# Nanobody variants against a DUF2508 domain-containing protein

The target is a DUF2508 domain-containing protein.

Target sequence: MFFQKKGKLRKEYDDNLIVLLEKVKNEWLRQKRMVEQSVEPSQDVLCSLKIAEAKYFFLLKEAKRRPVKMEQW

Starting nanobody sequence: EVQLVESGGGLVQAGGSLRLSCAASGFIFSLNSMGWYRQAPGKQRVVVASIAPAGITDYPDSVKGRFTISRDNAKNTVYLQMNSLKPEDTAVYYCAKLDYRGDGIIPHWGQGTQVTVSS

Co-folded model of the target and the binder:
């Protein structure tokens, strides 16, 4: 399950991952709202949205693969 | 007025395959994550597949390798290909629009389609 000697380091890493996930999620959602409110968003804006989405979902998938309690959020 | 209409459910023998479809309307399909959930009698409704707008997918271990979610943004349709079906896959399957929020995910459900896997 968990390695007790490494529990503190894993906790710090997992806490940092949670903070990063929240930041990336909020940026993705901000850009999504901008596109949803636009009549004719530019190709650069659509590409930026796709990148922000990919960052979030890639990190989310990596967080869900960890053996600690990342799925609680 | 999100509308999700599932189809393709039915009775299938164990080891068989089934493909579910979900026609979506009432929102910008290409900008939204979609998912499939299932609910067996007396159990909670649980996710079995999700797909992001750009195509990143996720599955719980119970169906990984057997189920495949896909989407067709031109047709506003999401699919679930189910292979190697087992009796424990018997459930009502629901298409969902996954509304990501700061504090979680809020699914918006379809009416569901029954899948029954006989031994």
């Amino acid at each position: 399950m968990f390695f007790q000697k490494k529990g503190k380091l894993r906790k710090e890493y997992d806490d940092n991952l949670i903070v990063l996930l929240e930041k990336v999620k909020n940026e993705w959602l901000r850009q999504k709202r901008m596109v949803e409110q636009s009549v004719e968003p530019s190709q650069d804006v659509l590409c930026s949205l796709k990148i922000a989405e990919a960052k979030y979902f890639f990190l989310l998938k990596e967080a869900k693969r960890r053996p600690v309690k990342m799925e609680q959020w | 007025e999100v509308q999700l209409v599932e189809s393709g459910g039915g009775l299938v023998q164990a080891g068989g395959s089934l493909r579910l479809s979900c026609a979506a309307s009432g929102f910008i399909f290409s900008l939204n994550s979609m998912g499939w959930y299932r609910q067996a009698p007396g159990k909670q409704r649980v996710v079995v597949a999700s797909i992001a707008p750009a195509g990143i997918t996720d599955y719980p271990d119970s169906v990984k390798g057997r189920f495949t979610i896909s989407r067709d943004n031109a047709k506003n349709t999401v699919y679930l290909q189910m292979n190697s079906l087992k009796p424990e896959d018997t459930a009502v399957y629901y298409c969902a629009k996954l509304d990501y929020r700061g504090d979680g995910i809020i699914p918006h459900w379809g009416q569901g389609t029954q899948v029954t896997v006989s031994s």

Every structure and binding outcome described here is a computational prediction, not a measurement.

## The loops near target K25 and K64

The first variant carries R101Y in the binder's CDR3 (numbering is sequential along each chain). R101 makes a backbone hydrogen bond with target K25. The R101Y variant is predicted to leave the binder less able to bind the target, so the starting design remains the baseline, the best design so far. The variant cannot be placed reliably on the target. A backbone bond does not in itself require arginine, so the contacts leave this loss unexplained.

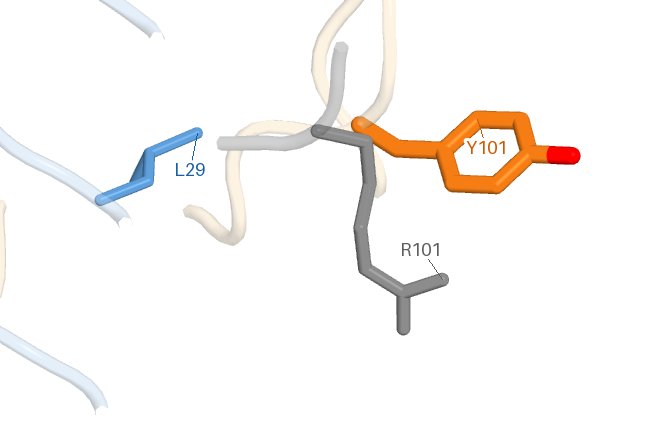
Binder mutation R101Y is shown near target L29, with the old side chain in gray, the new one in orange and the target in blue. Each close-up shows one of several predicted models, with close polar atoms joined by dashes; the text counts only contacts that most of the models share.

D58Y/R101N changes CDR2 and CDR3 together. Binder D58 forms a salt bridge with target K64, and R101 has its backbone bond to K25. The predicted outcome is a loss of binding, and the baseline stays. No dependable binding geometry emerges. Tyrosine cannot supply the negative charge that pairs with K64, a plausible cost, though R101N may also contribute.

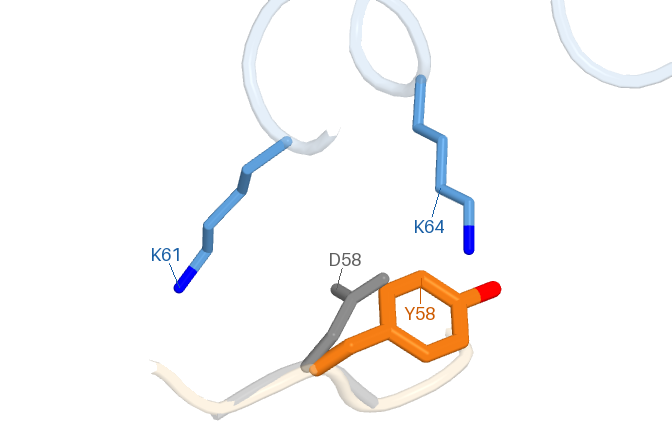
D58Y is overlaid on the baseline pose beside target K61 and K64.

## Around target W28 and F57

S33V replaces a CDR1 serine that only grazes target F57. With S33V, the predicted affinity of the binder for the target rises, and this variant becomes the baseline. V33 rests against both W28 and F57 of the target. A small, branched hydrocarbon side chain probably suits these aromatic rings better than a hydroxyl does, covering nonpolar surface while adding little bulk.

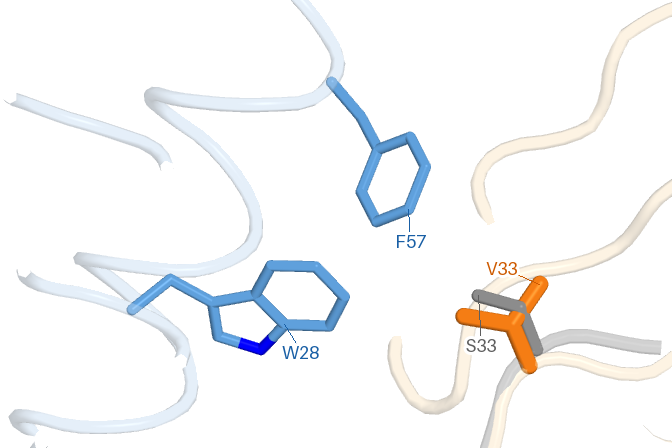
S33V is shown with target W28 and F57.

A52N alters a CDR2 alanine that lies against target F57. The A52N variant is expected to leave the binder far less able to bind, and it is dropped. Its position on the target is uncertain. Asparagine is larger than alanine and needs hydrogen-bond partners, so the likely difficulty is fitting a polar amide into a close contact with a phenyl ring.

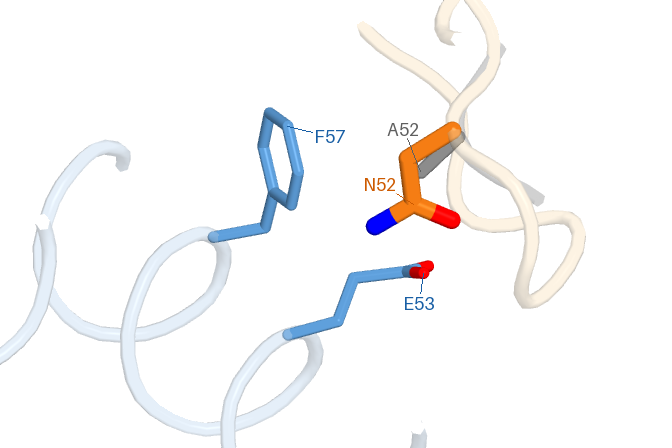
A52N is overlaid on the baseline pose near target E53 and F57.

A52R changes the same alanine beside target F57. The computed outcome is a large loss of binding, so A52 stays. Again there is no trustworthy model of the complex. Arginine could in principle pair with nearby target E53, but no benefit is apparent. Together with A52N, this suggests a site with little tolerance for added size or polarity.

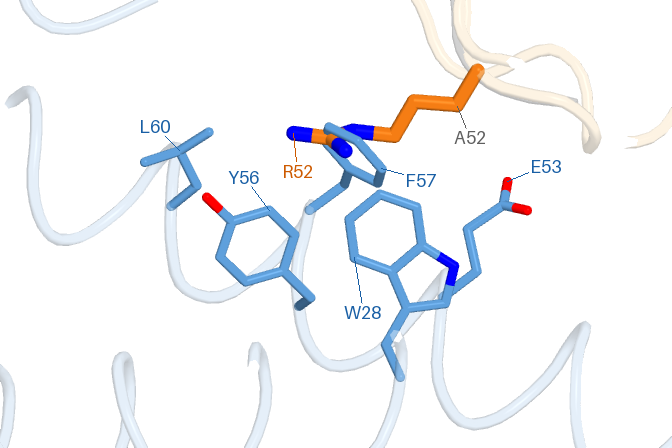
A52R is overlaid on the baseline pose among target W28, E53, Y56, F57 and L60.

Y100L/I105V lies within CDR3. In the current baseline, Y100 nestles among target W28, Y56, F57 and W73, and I105 also touches W73. With Y100L/I105V, the modelled affinity falls sharply, and neither mutation is kept. The new contacts cannot be read with confidence. Both replacements are hydrophobic but smaller, so they may leave the aromatic cluster poorly filled, although their effects cannot be separated.

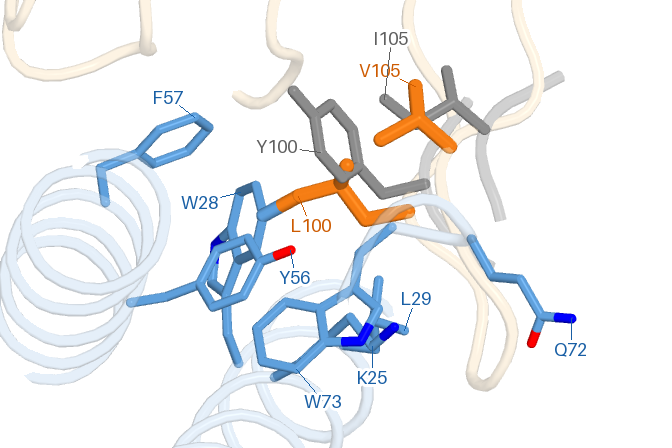
Y100L/I105V is shown with target K25, W28, L29, Y56, F57, Q72 and W73.

## The aromatic patch and its flanks

L31Y changes a CDR1 leucine in contact with target V35. The L31Y variant is predicted to leave the binder much less able to bind, and the baseline is unchanged. No well-defined complex results. The long, rigid side chain of tyrosine may not fit where leucine sits against the target helix, or it may distort CDR1.

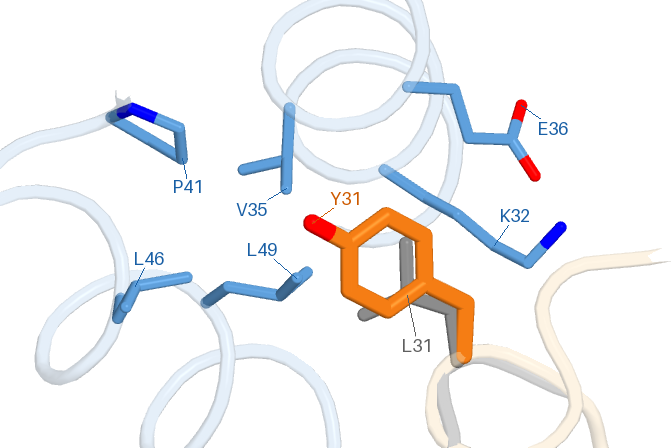
L31Y is overlaid on the baseline pose near target K32, V35, E36, P41, L46 and L49.

N32Y/Y100A involves a CDR1 asparagine that hydrogen-bonds to target K32 and the CDR3 tyrosine that meets target W28, Y56, F57 and W73. The expected outcome is a large loss of binding, and the variant is set aside. Its placement is unresolved. Alanine removes the whole ring from the aromatic patch, while tyrosine at 32 puts bulk in place of a compact hydrogen-bonding group. Either could account for the result.

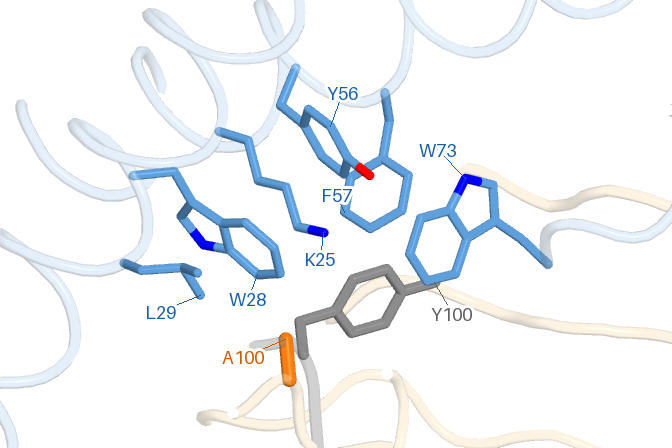
Y100A is overlaid on the baseline pose among target K25, W28, L29, Y56, F57 and W73.

I56R/G104R introduces arginines into CDR2 and CDR3. Binder I56 leans on target F57 and F58, whereas G104 only brushes K25 and W73. With I56R/G104R, the predicted affinity falls steeply, so the baseline holds. No reliable arrangement of the two proteins is found. Arginine at 56 would bring charge to a nonpolar contact near target K61, and arginine at 104 could repel K25 or restrict the loop. Both explanations are tentative.

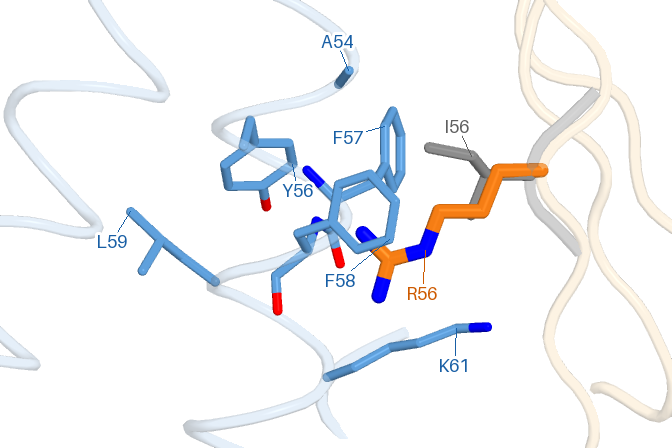
I56R is overlaid on the baseline pose beside target A54, Y56, F57, F58, L59 and K61.

N32Q/D58E lengthens two polar binder side chains by a methylene group each. N32 is hydrogen-bonded to target K32, and D58 is paired with target K64. The N32Q/D58E variant is computed to leave the binder far less able to bind, and it is not carried forward. The model is too uncertain to show whether either bond survives. Since the amide and the negative charge are both preserved, reach and geometry probably matter at one or both positions.

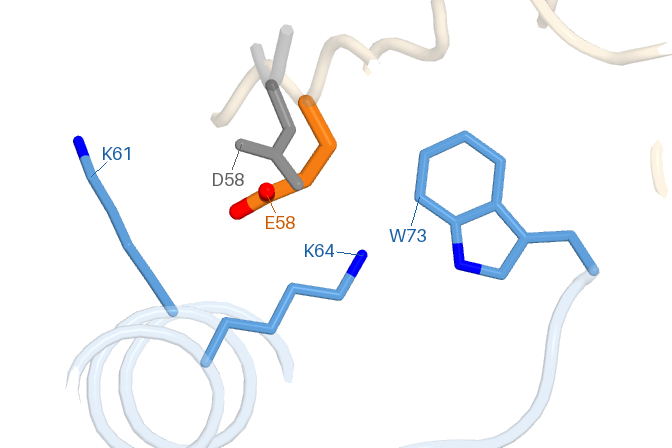
D58E is shown with target K61, K64 and W73.

I105W replaces the CDR3 isoleucine that touches target W73. The modelled outcome is a large loss of binding, so I105 is retained. The variant has no convincing bound position. An aromatic neighbor does not guarantee room for another ring, and the indole may crowd W73 or shift the loop that presents Y100.

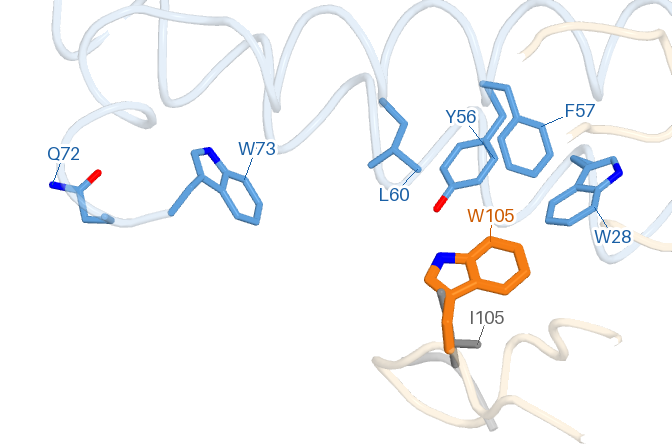
I105W is shown among target W28, Y56, F57, L60, Q72 and W73.

Y100V changes only the binder tyrosine that sits among target W28, Y56, F57 and W73. With Y100V, the computed affinity falls a long way, and the baseline still carries S33V alone. New contacts cannot be assigned, but this variant isolates position 100. Valine probably cannot span the surface that the ring covers. Loss of that ring could also be enough to explain the paired variants containing Y100L and Y100A.

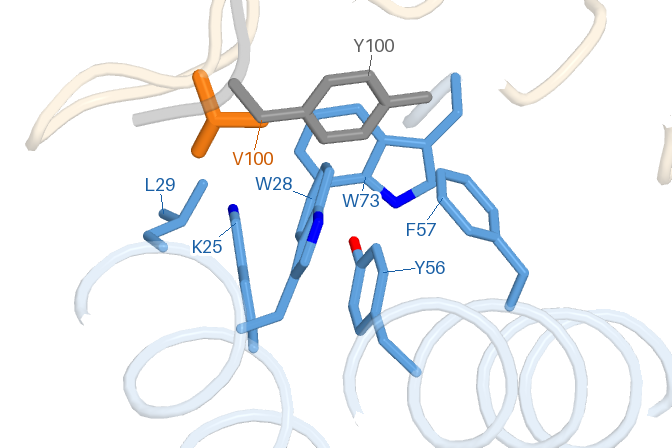
Y100V is overlaid on the baseline pose with target K25, W28, L29, Y56, F57 and W73.

## CDR2 along the helix bearing target E53

P53M replaces a CDR2 proline that rests on target E53. The P53M variant is predicted to leave the binder much better able to bind, and it becomes the baseline, with S33V retained. M53 reaches target L49 and K50 and makes a backbone hydrogen bond with E53. Its flexible, nonpolar side chain likely suits both the leucine and the hydrocarbon stem of the lysine, extending the interface along the helix. Removing the proline ring may also let the backbone settle into a better hydrogen-bonding position.

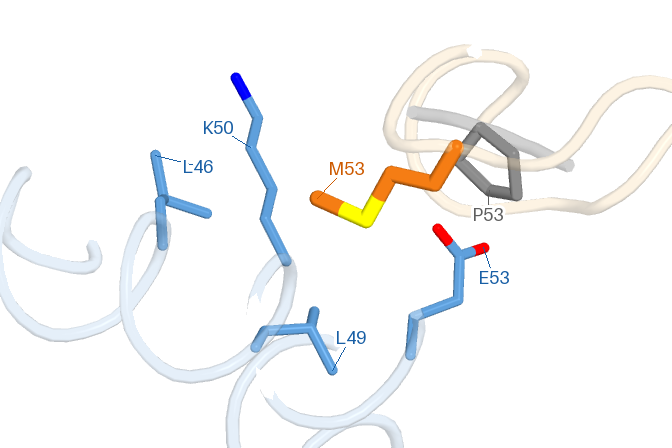
P53M is shown with target L46, L49, K50 and E53.

A52N/I56N places two amides in CDR2. In this baseline, binder A52 contacts target E53 and F57, and binder I56 contacts target A54 and F57. The predicted outcome is a large loss of binding, and both mutations are discarded. The complex is poorly defined. Polar groups probably make poor replacements for the nonpolar cover around F57. A52N was already very costly alone in an earlier baseline, so the share due to I56N is unknown.

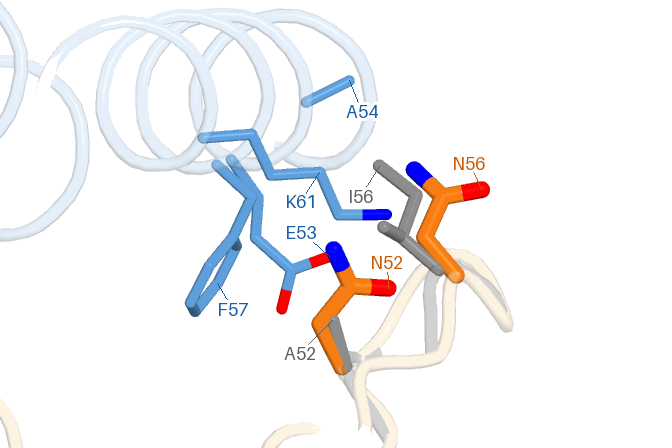
A52N/I56N is overlaid on the baseline pose near target E53, A54, F57 and K61.

A54Q changes a binder CDR2 alanine that touches target K50 and has a backbone hydrogen bond with E53. With A54Q, the expected affinity falls, so alanine stays. Q54 keeps both interactions and also lies against target E53 and A54, while binder M53 gains packing against E53. These added contacts do not explain the loss. One possibility is that confining a flexible, polar glutamine and stripping away its water costs more than the packing returns.

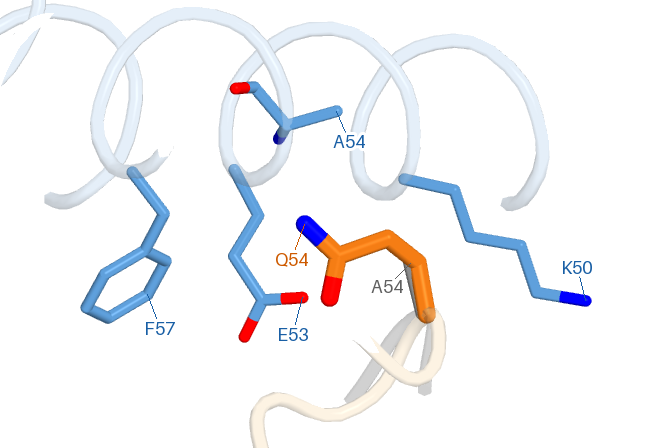
Binder A54Q is shown with target K50, E53, A54 and F57.

## The loops across both target helices

R101Y is now made in the S33V/P53M baseline, where CDR3 residue R101 still has its backbone bond to target K25. This variant is predicted to leave the binder about as able to bind as before, and it is not adopted. Y101 preserves the bond, and binder Y100 picks up contacts with target K25 and L29. The bond therefore does not seem to depend on arginine. The same mutation was unfavorable in the starting design, so its effect appears to depend on the rest of the interface.

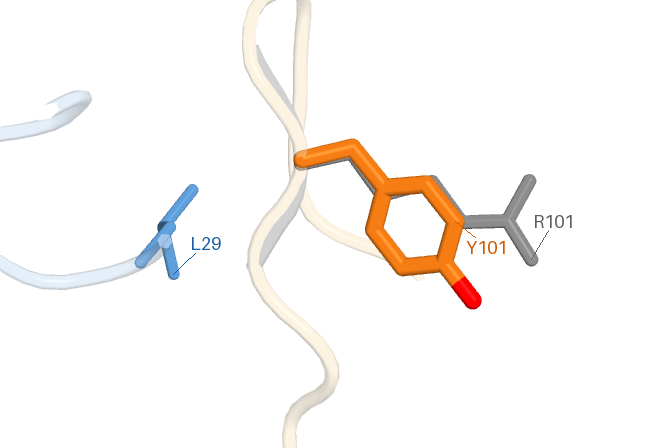
R101Y is shown beside target L29.

N32D/A52Y spans CDR1 and CDR2. Binder N32 hydrogen-bonds to target K32, and A52 sits against target E53 and F57. The computed outcome is a large loss of binding, leaving the baseline as it is. No credible bound structure is obtained. A poor fit for tyrosine would agree with the other enlargements at 52. Aspartate at 32 might attract K32 but could also be repelled by target E36, and its own effect is not isolated.

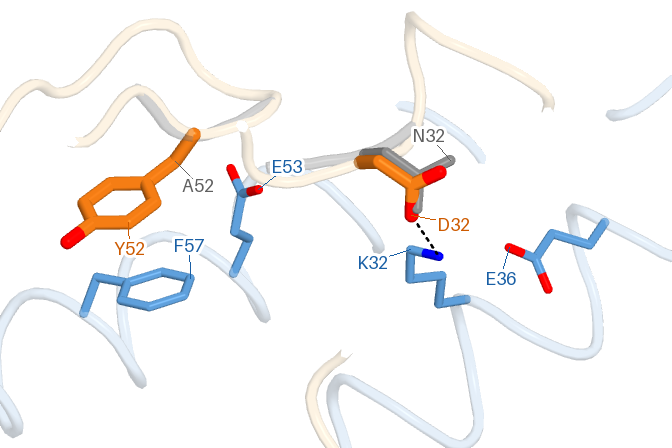
N32D/A52Y is shown with target K32, E36, E53 and F57.

L31V/G102P combines changes in CDR1 and CDR3. Binder L31 contacts target V35, while G102 in this baseline only skims K25, N26 and L29. With L31V/G102P, the predicted affinity rises, and both mutations join the baseline. V31 now touches target L49, and P102 rests on L29 while making a backbone hydrogen bond with K25. Target E36 also gains a contact from binder I28 and a hydrogen bond from N32. The smaller valine may let CDR1 sit closer, and proline may hold CDR3 in a useful shape, but the gain can only be credited to the pair.

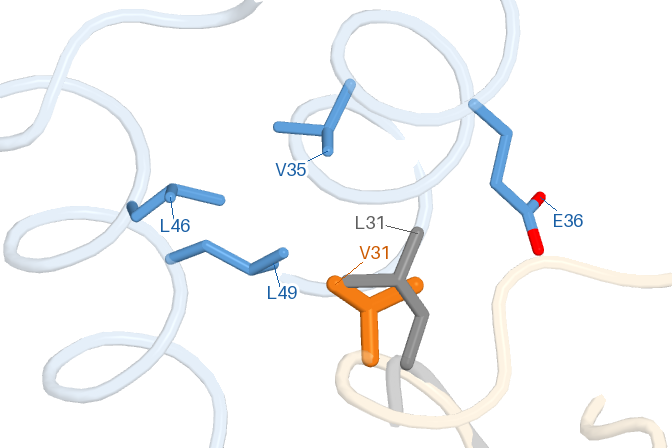
L31V is shown with target V35, E36, L46 and L49.

M53Y/Y100W enlarges a residue in each of CDR2 and CDR3. Binder M53 lies on target L49 and K50 with a backbone bond to E53, and Y100 meets W28, Y56 and F57. The M53Y/Y100W variant is expected to leave the binder less able to bind, and it is not kept. Y53 retains the interactions of methionine, while W100 keeps the partners of tyrosine and adds target K25, L29 and W73. However, binder R101 loses its backbone bond to K25, and P102 loses contact with L29. The larger indole may gain its contacts by displacing its loop neighbors, though a cost from M53Y cannot be excluded.

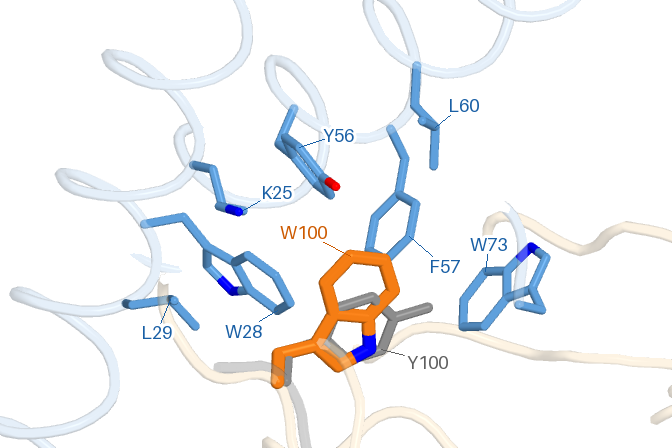
Y100W is shown among target K25, W28, L29, Y56, F57, L60 and W73.

## The interface as a whole

The best design in the series carries L31V/S33V/P53M/G102P. It is predicted to bind far better than the starting nanobody, and its interface is modelled with confidence.

Final nanobody sequence: EVQLVESGGGLVQAGGSLRLSCAASGFIFSVNVMGWYRQAPGKQRVVVASIAMAGITDYPDSVKGRFTISRDNAKNTVYLQMNSLKPEDTAVYYCAKLDYRPDGIIPHWGQGTQVTVSS

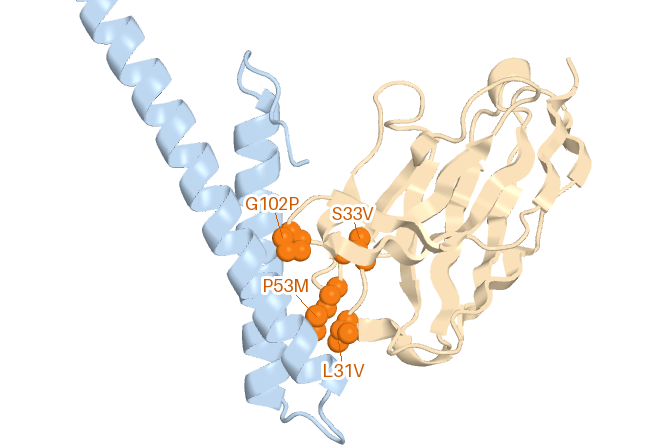
The whole final complex is shown with the target in pale blue, the binder in pale orange and the side chains that differ from the start as orange spheres.

The predictions favor a binder that surrounds target F57 and its aromatic neighbors with closely fitted, largely nonpolar side chains. That means valine at binder position 33, alanine at 52, isoleucine at 56 and tyrosine at 100. Along the helix, they favor a flexible methionine at 53 to reach target L49 and K50, next to a small alanine at 54. Valine at 31 and proline at 102 are favored as a pair, touching target L49 and L29 respectively.

Around this core, the favored design keeps short polar side chains: binder N32 for target K32 and E36, and binder D58 for target K64. Backbone hydrogen bonds link binder positions 53 and 54 to target E53, 57 to K61, and 101 and 102 to K25, so loop shape probably matters alongside side-chain chemistry.

The clearest things to avoid are larger polar residues at 52 or 54, bulky aromatics at 31 or 105, and a small aliphatic residue at 100. Paired variants also caution against polarity at 56 and against lengthening 32 and 58. Extra contacts alone do not ensure better predicted binding, and the predictions favor side chains that fill the available space while leaving neighboring interactions intact.